The target is the small ribosomal subunit protein uS9 from Treponema pallidum: MKNLGIGTGRRKTAVARVCIRMGNGNVTVNRRDVGAYFPTAEQLRRVREPLFATANERRYDVIVNVYGGGLDGQAGACAHGIARALVRADASNQASLRAGGLLTRDSRMVERKKYGQRGARRRFQFSKR

The starting binder is a 124-residue nanobody: DVQLVESGGGLVQPGGSLRLSCAYSGSTYSIDIVDWYRQAPGKERELVAGIAYHRDTGADSTNYADSVKGRFTISRDSAKNTVYLQMNSLKPEDTAVYYCNAWEDKGDYDEEYWGQGTQVTVSS

Computed backbone of the complex, before any changes:
């Protein structure tokens, strides 16, 4: 068992721990097939989106452990973590993932806290004309 | 660099209990996920239990393998930078080397760290 890439994904209070390795397209979440874990087609599509965006639907096996949150948050966390793991496995995946907005997450609240702190104080700034 | 030190392994009779400790140090960034894995002879390493810290609530969420639910409990002591695995009702099939695993979120990428492992032997 050798991981080609790893990535942590976050969405709301959900956290996903993602490992990818050479395989044939199997995706498991908490030791269950992704289709058995996520009940809705929208959640499934969300999770698979980074694989589709990089044309990697059948190249890797993806092992995900998720913690906390609800199923929608977990699906977003999975997508985010898979995207990050794909970049680590093959840097050429970065362009399409970035273009699809798959490498960023609303848990950028930590980043938004930095931005929000600046933004809240910068509302009186007109630095660009 | 992050260092992980496991302790608490040993020899125990079936039905007994052990508490494993994973002390982590040296992190500059957040260590939000700490997991216990185990590897029995001739088998692949498998997740036993994990704990994820939620920065916005301060709460922890846990994840357990089905084979240990109700018998094992993972917990975290943030004051000591230590994660515990309380193992009750131990069975011979729990015999394995137990490894602590931690992920550090460095913003642009994640780094994974492993401990050296601690042997747990449940003699029948």
């Amino acid at each position: 068992m050798k991981n080609l890439g790893i990535g942590t994904g976050r969405r709301k209070t959900a956290v996903a721990r993602v490992c990818i390795r050479m395989g044939n397209g199997n995706v498991t979440v908490n030791r269950r097939d992704v289709g058995a874990y996520f009940p809705t087609a929208e959640q499934l599509r969300r999770v698979r989106e980074p694989l589709f965006a990089t044309a990697n639907e059948r190249r890797y096996d993806v092992i995900v452990n998720v913690y906390g949150g609800g199923l929608d948050g977990q699906a977003g966390a999975c997508a985010h973590g898979i995207a990050r793991a794909l970049v680590r496995a093959d840097a050429s995946n970065q362009a399409s993932l970035r273009a699809g907005g798959l490498l960023t997450r609303d848990s950028r609240m930590v980043e938004r806290k930095k931005y929000g702190q600046r933004g809240a104080r910068r509302r009186f700034q007109f630095s660009k004309r | 660099d992050v260092q992980l030190v496991e302790s608490g392994g040993g020899l125990v009779q079936p039905g007994g209990s052990l508490r494993l400790s994973c002390a982590y140090s040296g992190s500059t960034y957040s260590i939000d996920i700490v997991d216990w894995y185990r590897q029995a002879p001739g088998k692949e390493r498998e997740l036993v239990a994990g704990i994820a810290y939620h920065r916005d609530t301060g709460a922890d969420s846990t994840n357990y393998a089905d084979s240990v639910k109700g018998r094992f409990t993972i917990s975290r002591d943030s004051a000591k930078n230590t994660v515990y695995l309380q193992m009750n009702s131990l069975k011979p099939e729990d015999t394995a080397v137990y490894y602590c695993n931690a992920w550090e979120d460095k913003g642009d990428y994640d780094e994974e760290y492993w401990g050296q492992g601690t042997q747990v032997t449940v003699s029948s």

The site centres on target strands carrying Ile6, Gly7, Thr8, Arg10, Val15, Arg17, Asn65 and Tyr67. Loops add Thr13, Asn30 and Arg31, and helical Arg84 and Arg88 complete an arginine-rich surface. Numbering runs sequentially along each chain, with no antibody scheme, and all mutations are in the binder. Every structure and outcome here is a computed prediction, not a laboratory measurement. Each candidate is built on and compared with the baseline, the best design so far.

What does p.Asp35Tyr do? In CDR1, Asp35 forms a salt bridge with target Arg17 and a hydrogen bond with target Tyr67.

Result: The candidate scores far below the baseline and cannot be placed reliably on the target. Losing the charge while adding a bulky ring probably spoils the fit.

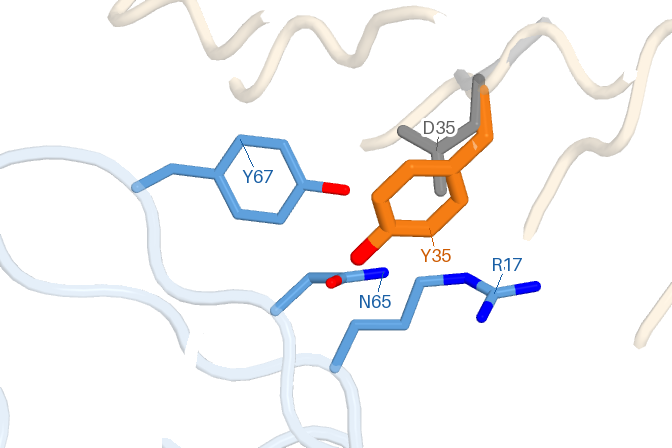
Here p.Asp35Tyr is overlaid on the baseline pose near target Arg17, Asn65 and Tyr67, with the old side chain gray, the new one orange and the target blue. Each close-up shows one of several predicted models, with close polar atoms joined by dashes; the description keeps to bonds found in a majority of the models.

How does p.Gly50His/p.Asp105Phe fare? Gly50 in CDR2 grazes target Tyr67, while Asp105 in CDR3 makes salt bridges with target Arg10 and Arg84.

Result: The pair is predicted to be very damaging, and no trustworthy binding pose emerges. Crowding at position 50 or lost charge pairing at 105 could be responsible, but the two cannot be separated.

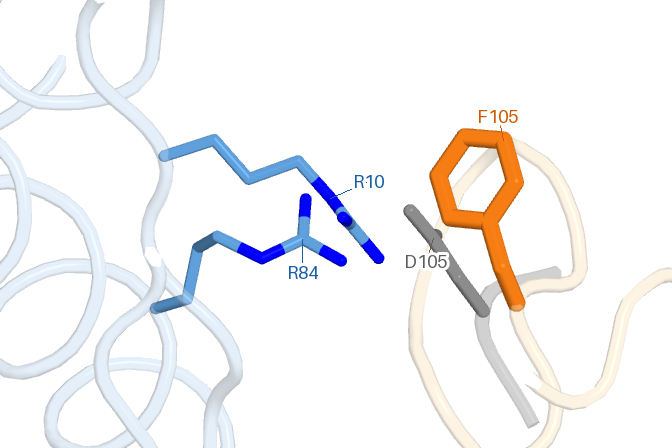
The p.Asp105Phe mutation is overlaid on the baseline pose beside target Arg10 and Arg84.

What happens with p.Ile51Pro? This CDR2 isoleucine only brushes target Tyr67.

Result: Much weaker binding is predicted. Proline does rest against Tyr67, but the binder moves, and its Asp35, His54 and Asp110 lose contacts with target Tyr67, Thr13 and Thr8, respectively. Proline's constrained backbone may distort the start of CDR2.

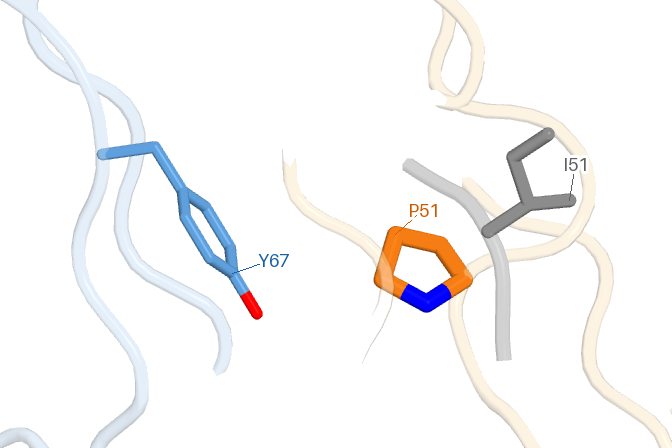
The view shows p.Ile51Pro and target Tyr67, with the old binder overlaid on the new pose.

What is the effect of p.Asp110Glu? Asp110 in CDR3 lies against target Gly7 and Thr8, hydrogen-bonds to the backbone and side chain of Thr8, and pairs with target Arg84.

Result: This mutation is expected to reduce affinity. Glutamate keeps the hydrogen bonds and salt bridge, but the pose changes: binder Tyr37 leaves target Arg17, and binder Asp35 loses its hydrogen bond to target Tyr67. The longer side chain seems to reach its partners at the expense of contacts elsewhere.

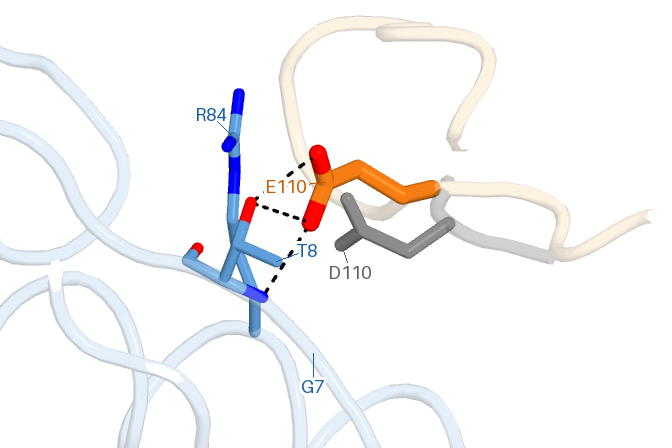
Target Gly7, Thr8 and Arg84 are drawn with p.Asp110Glu.

What follows from p.Tyr53Phe? It removes the hydroxyl from a CDR2 tyrosine that makes only slight contact with target Arg10.

Result: The candidate scores above the baseline and replaces it. In an adjusted pose, the backbone of Phe53 hydrogen-bonds to Arg10, while binder Asp105 gives up its salt bridge to that arginine. Since the new bond comes from the backbone, any benefit of removing the hydroxyl is probably indirect.

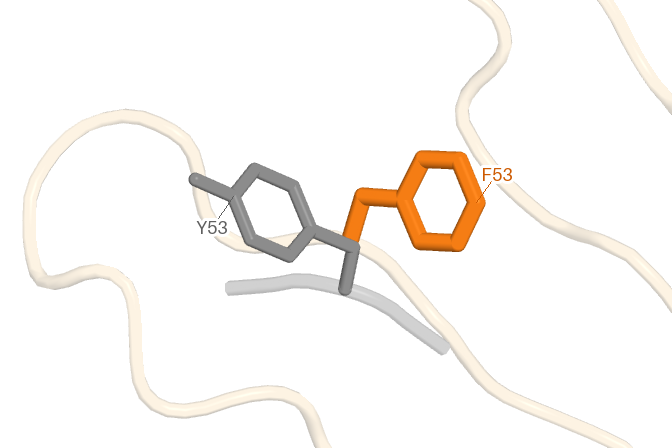
The p.Tyr53Phe mutation appears with no target residue close enough to draw.

How does p.Ala52Trp change things? Ala52 in CDR2 sits against target Val15 and Tyr67.

Result: The prediction is strongly unfavorable, with no dependable model of the complex. A space that suits a methyl group probably cannot hold an indole ring.

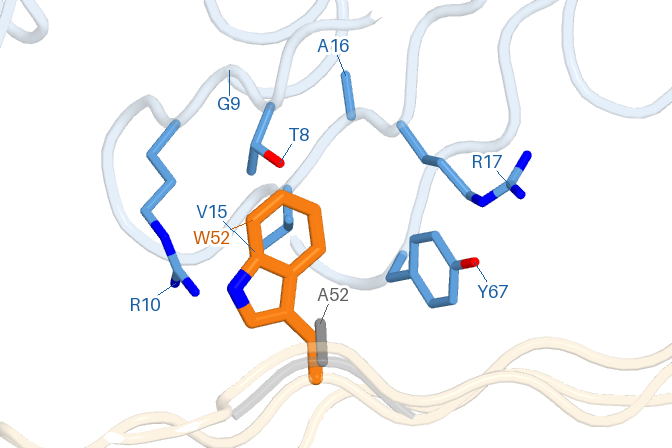
Overlaid on the baseline pose, p.Ala52Trp is shown with target residues including Val15, Arg17 and Tyr67.

What comes of p.Asp32Asn/p.Lys106Leu? Asp32 in CDR1 has a salt bridge with target Arg10, and Lys106 in CDR3 has no consistent partner on the target.

Result: The pair is predicted to bind more tightly, and both mutations carry forward. Asn32 just skims target Thr8 and Arg10, Leu106 makes no lasting contact, and framework Glu46 of the binder gains a salt bridge with target Arg31. Removing a lysine might help near so many arginines, but neither mutation can be credited alone.

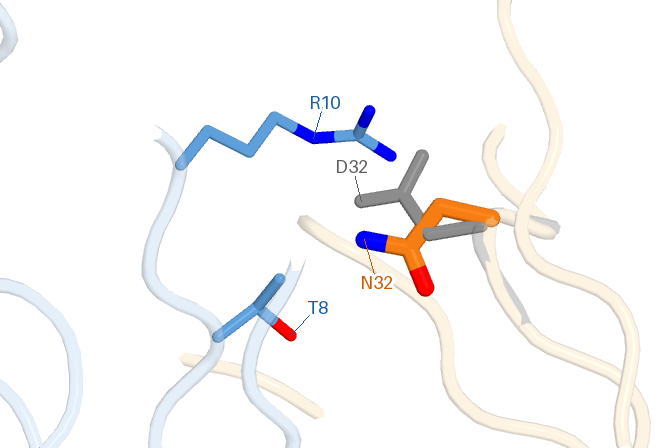
Target Thr8 and Arg10 accompany p.Asp32Asn, with the old binder overlaid on the new pose.

Where does p.Tyr29Arg/p.Asp35Gly lead? In CDR1, Tyr29 has no regular target contact, whereas Asp35 pairs with target Arg17 and both touches and hydrogen-bonds to target Tyr67.

Result: The candidate falls far below the baseline. Neither new residue engages the target consistently, and binder Tyr37, His54 and Ser61 lose contacts too. Losing Asp35 is a plausible cause, given the tyrosine result at that position, though Arg29 may contribute.

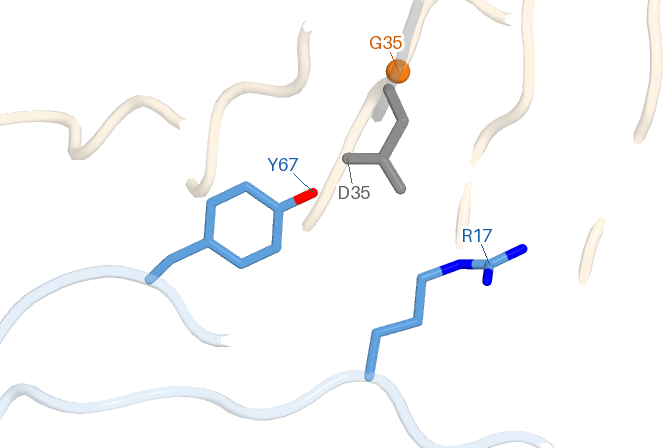
The p.Asp35Gly mutation is shown with target Arg17 and Tyr67.

What does p.Tyr109Glu bring? The ring of Tyr109, in CDR3, lies against target Arg88.

Result: A large drop in affinity is expected. Glutamate only grazes target Arg84 and Arg88, the binder repositions, and its Trp103 loses contact with target Val18. Arginine can stack on an aromatic ring, and here that appears more useful than an opposite charge.

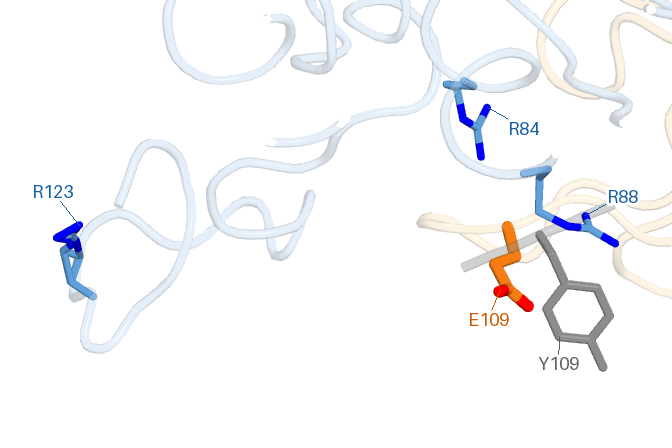
Target Arg84, Arg88 and Arg123 are drawn with p.Tyr109Glu.

How does the design respond to p.Ile33Val? Ile33 in CDR1 nestles against target Val15, Arg17 and Tyr67.

Result: Predicted binding is much weaker. Valine still meets Arg17 and Tyr67 but no longer reaches Val15. Other contacts rearrange, with binder Glu111 gaining a salt bridge to target Arg88 and binder His54 losing a hydrogen bond to target Arg10. Isoleucine's extra carbon seems needed to fill this patch.

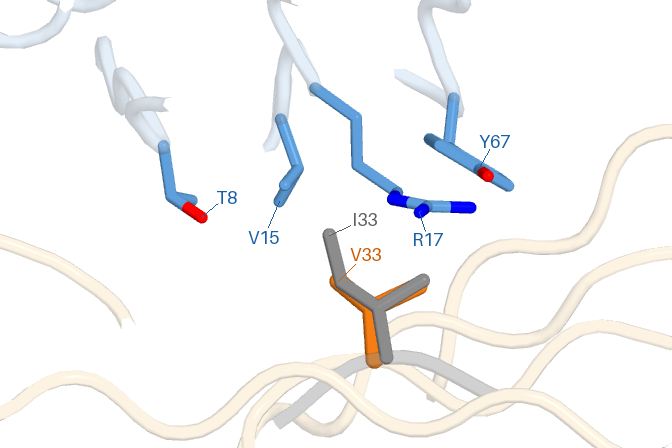
The view shows p.Ile33Val with target Thr8, Val15, Arg17 and Tyr67.

What happens with p.Phe53Ile? Phe53 contacts target Arg10 through a backbone hydrogen bond.

Result: The mutation is predicted to be highly damaging. That bond survives, but the binder settles differently, losing links from its Glu46 to target Arg31 and from its His54 to target Thr13. The bond alone therefore cannot explain the preference for phenylalanine, whose shape may support the loop.

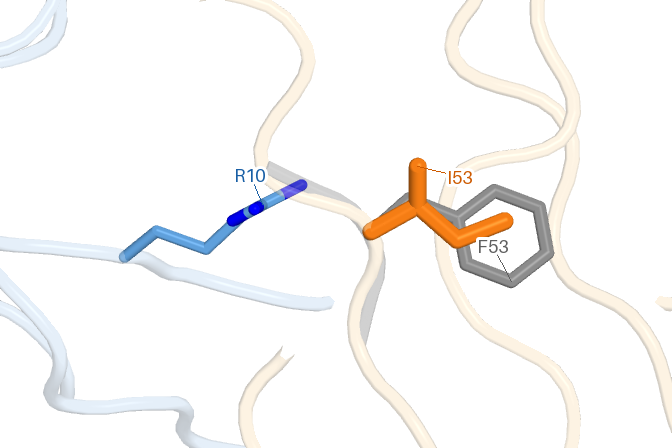
Target Arg10 is drawn with p.Phe53Ile, with the old binder overlaid on the new pose.

What is the effect of p.Asn32Ser? Asn32 sits at the fringe of target Thr8 and Arg10.

Result: Serine is expected to enhance affinity, and this candidate becomes the baseline. The pose changes, yet Ser32 makes the same faint contacts, so they do not explain the gain. A smaller side chain may simply be easier to accommodate.

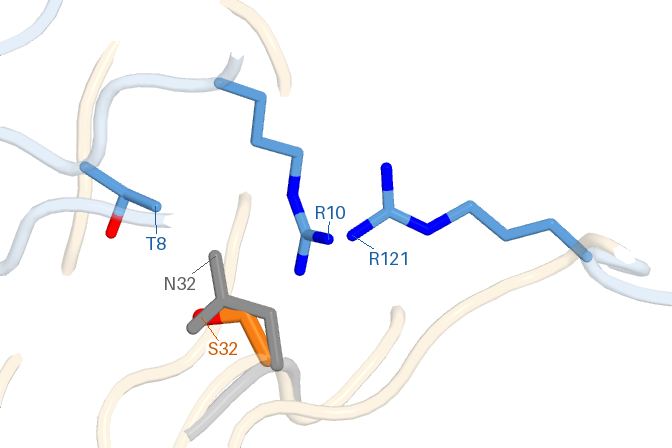
With the old binder overlaid on the new pose, p.Asn32Ser appears beside target Thr8, Arg10 and Arg121.

How does p.Phe53Tyr/p.Arg55Tyr fare? In CDR2, Phe53 has its backbone bond to target Arg10, and Arg55 has no persistent target contact.

Result: This pair scores well below the baseline, a large loss. Both tyrosines merely brush Arg10, and Tyr55 also skims target Arg112. The binder moves, its Ile33 leaves target Arg17 and Tyr67, and new contacts elsewhere do not compensate. This agrees with the earlier preference for Phe53, but Tyr55 may share responsibility.

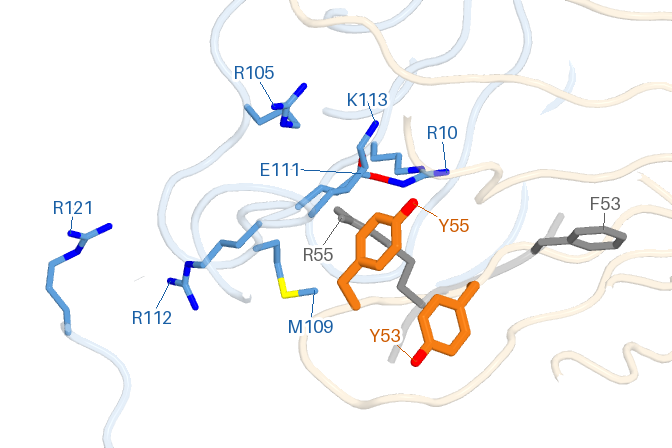
The p.Phe53Tyr/p.Arg55Tyr pair is shown with target residues including Arg10 and Arg112.

What follows from p.Gly107Tyr? The backbone of Gly107, in CDR3, hydrogen-bonds to target Arg84.

Result: Tyrosine is predicted to be tolerated, scoring about level with the baseline, and is not kept. In an altered pose, it retains that bond, adds a backbone bond to target Arg105 and leans on target Arg123. Binder Arg55 and Asp105 also gain partners, so more contacts need not mean tighter predicted binding.

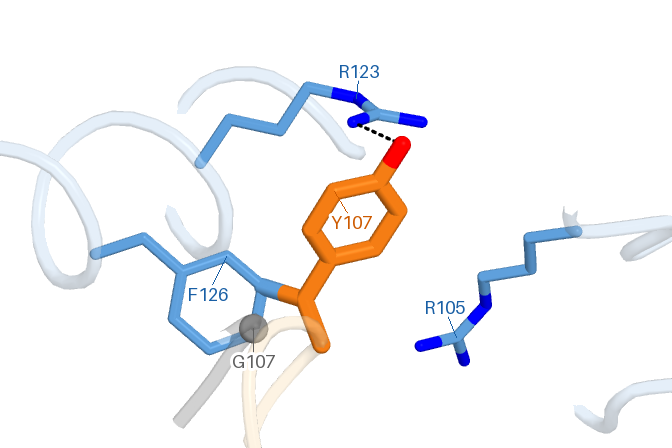
Target Arg105, Arg123 and Phe126 are drawn with p.Gly107Tyr.

What does p.Asn101Asp do? Asn101 in CDR3 hydrogen-bonds to target Arg17.

Result: Predicted affinity is essentially unchanged, and the baseline stays. The hydrogen bond becomes a salt bridge, but Arg17 already pairs with binder Asp35 and Glu112, so another acid may have little to add.

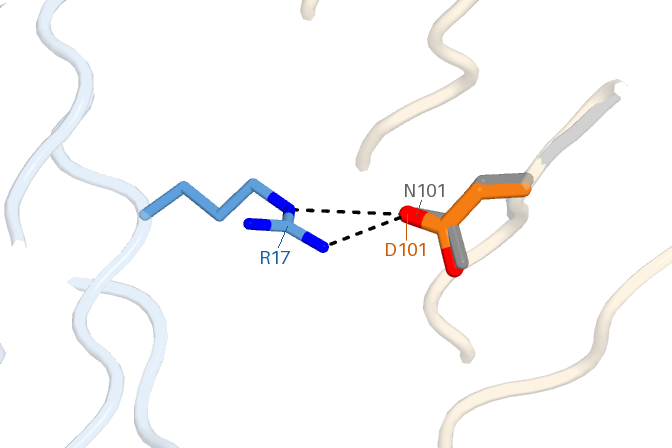
The p.Asn101Asp mutation is shown beside target Arg17.

What comes of p.Ile33Pro? Ile33 still spans target Val15, Arg17 and Tyr67.

Result: The candidate is predicted to bind far more weakly. Proline touches target Thr8 and Val15 but misses Arg17 and Tyr67. The repositioned binder gains some contacts, while its Asp35 and Ala52 lose links to Tyr67. Like valine, proline appears unable to cover the whole patch, and it may also strain the loop.

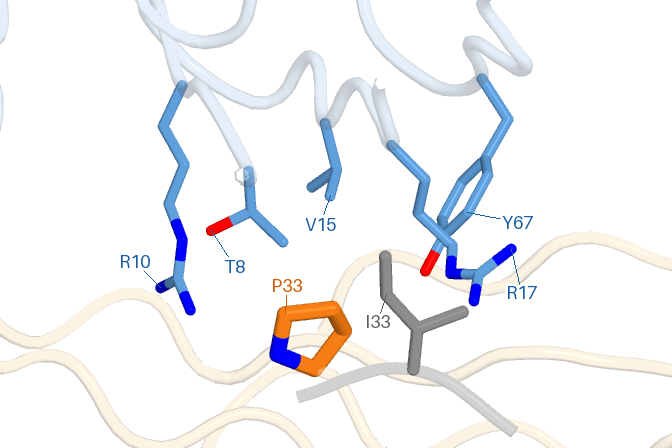
Target Thr8, Arg10, Val15, Arg17 and Tyr67 are drawn with p.Ile33Pro.

How does p.Glu112Tyr change things? Glu112 in CDR3 forms a salt bridge with target Arg17.

Result: Tyrosine is expected to reduce affinity sharply. It lies against target Ile6 instead, the binder shifts, and its Trp103 loses target Gly7 and Val18. The salt bridge probably helps hold CDR3 against the strands.

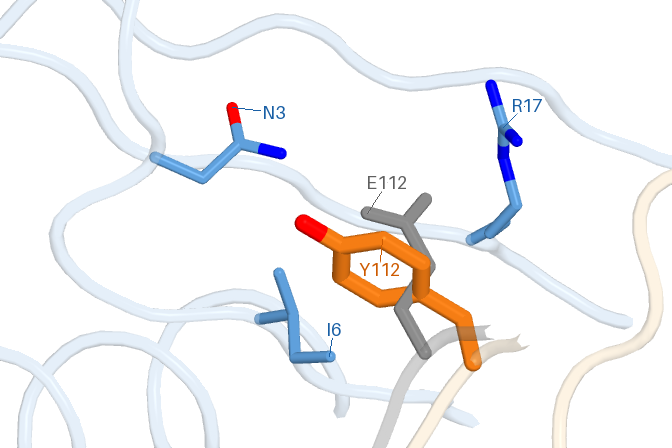
The view shows p.Glu112Tyr with target Asn3, Ile6 and Arg17.

The best design overall is the starting nanobody with p.Asp32Ser/p.Tyr53Phe/p.Lys106Leu. It scores far above the start, and its interface is predicted with confidence.

Its sequence is: DVQLVESGGGLVQPGGSLRLSCAYSGSTYSISIVDWYRQAPGKERELVAGIAFHRDTGADSTNYADSVKGRFTISRDSAKNTVYLQMNSLKPEDTAVYYCNAWEDLGDYDEEYWGQGTQVTVSS

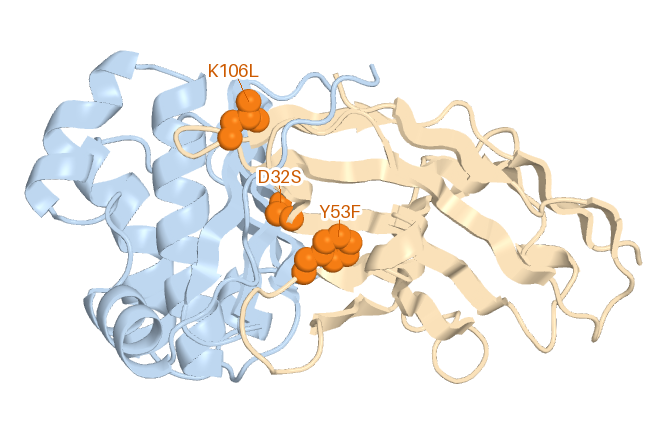
The final complex shows the target in pale blue, the binder in pale orange and the side chains that differ from the start as orange spheres.

The predictions favor a binder that surrounds target Arg17 with acids at positions 35 and 112, supported by asparagine or aspartate at 101. Target Val15 and Tyr67 suit a full-length isoleucine at 33 and a small alanine at 52. In CDR3, the short acid Asp110 bridges target Thr8 and Arg84, and aromatic Tyr109 covers target Arg88. Binder Trp103 lies across the target strands and Asn63 hydrogen-bonds to target Asn30, though neither position was varied. Near target Arg10, the predictions prefer phenylalanine at 53 and a small, neutral serine at 32.

They disfavor bulk at 52, proline at 33 or 51, a shorter side chain at 33, a longer acid at 110, and giving up the acids that pair with Arg17. Although this surface is rich in arginine, added negative charge brings no predicted gain at 101 and a large loss at 109. The modelled target wants acids of the right reach in particular places, with closely fitting nonpolar and aromatic side chains between them.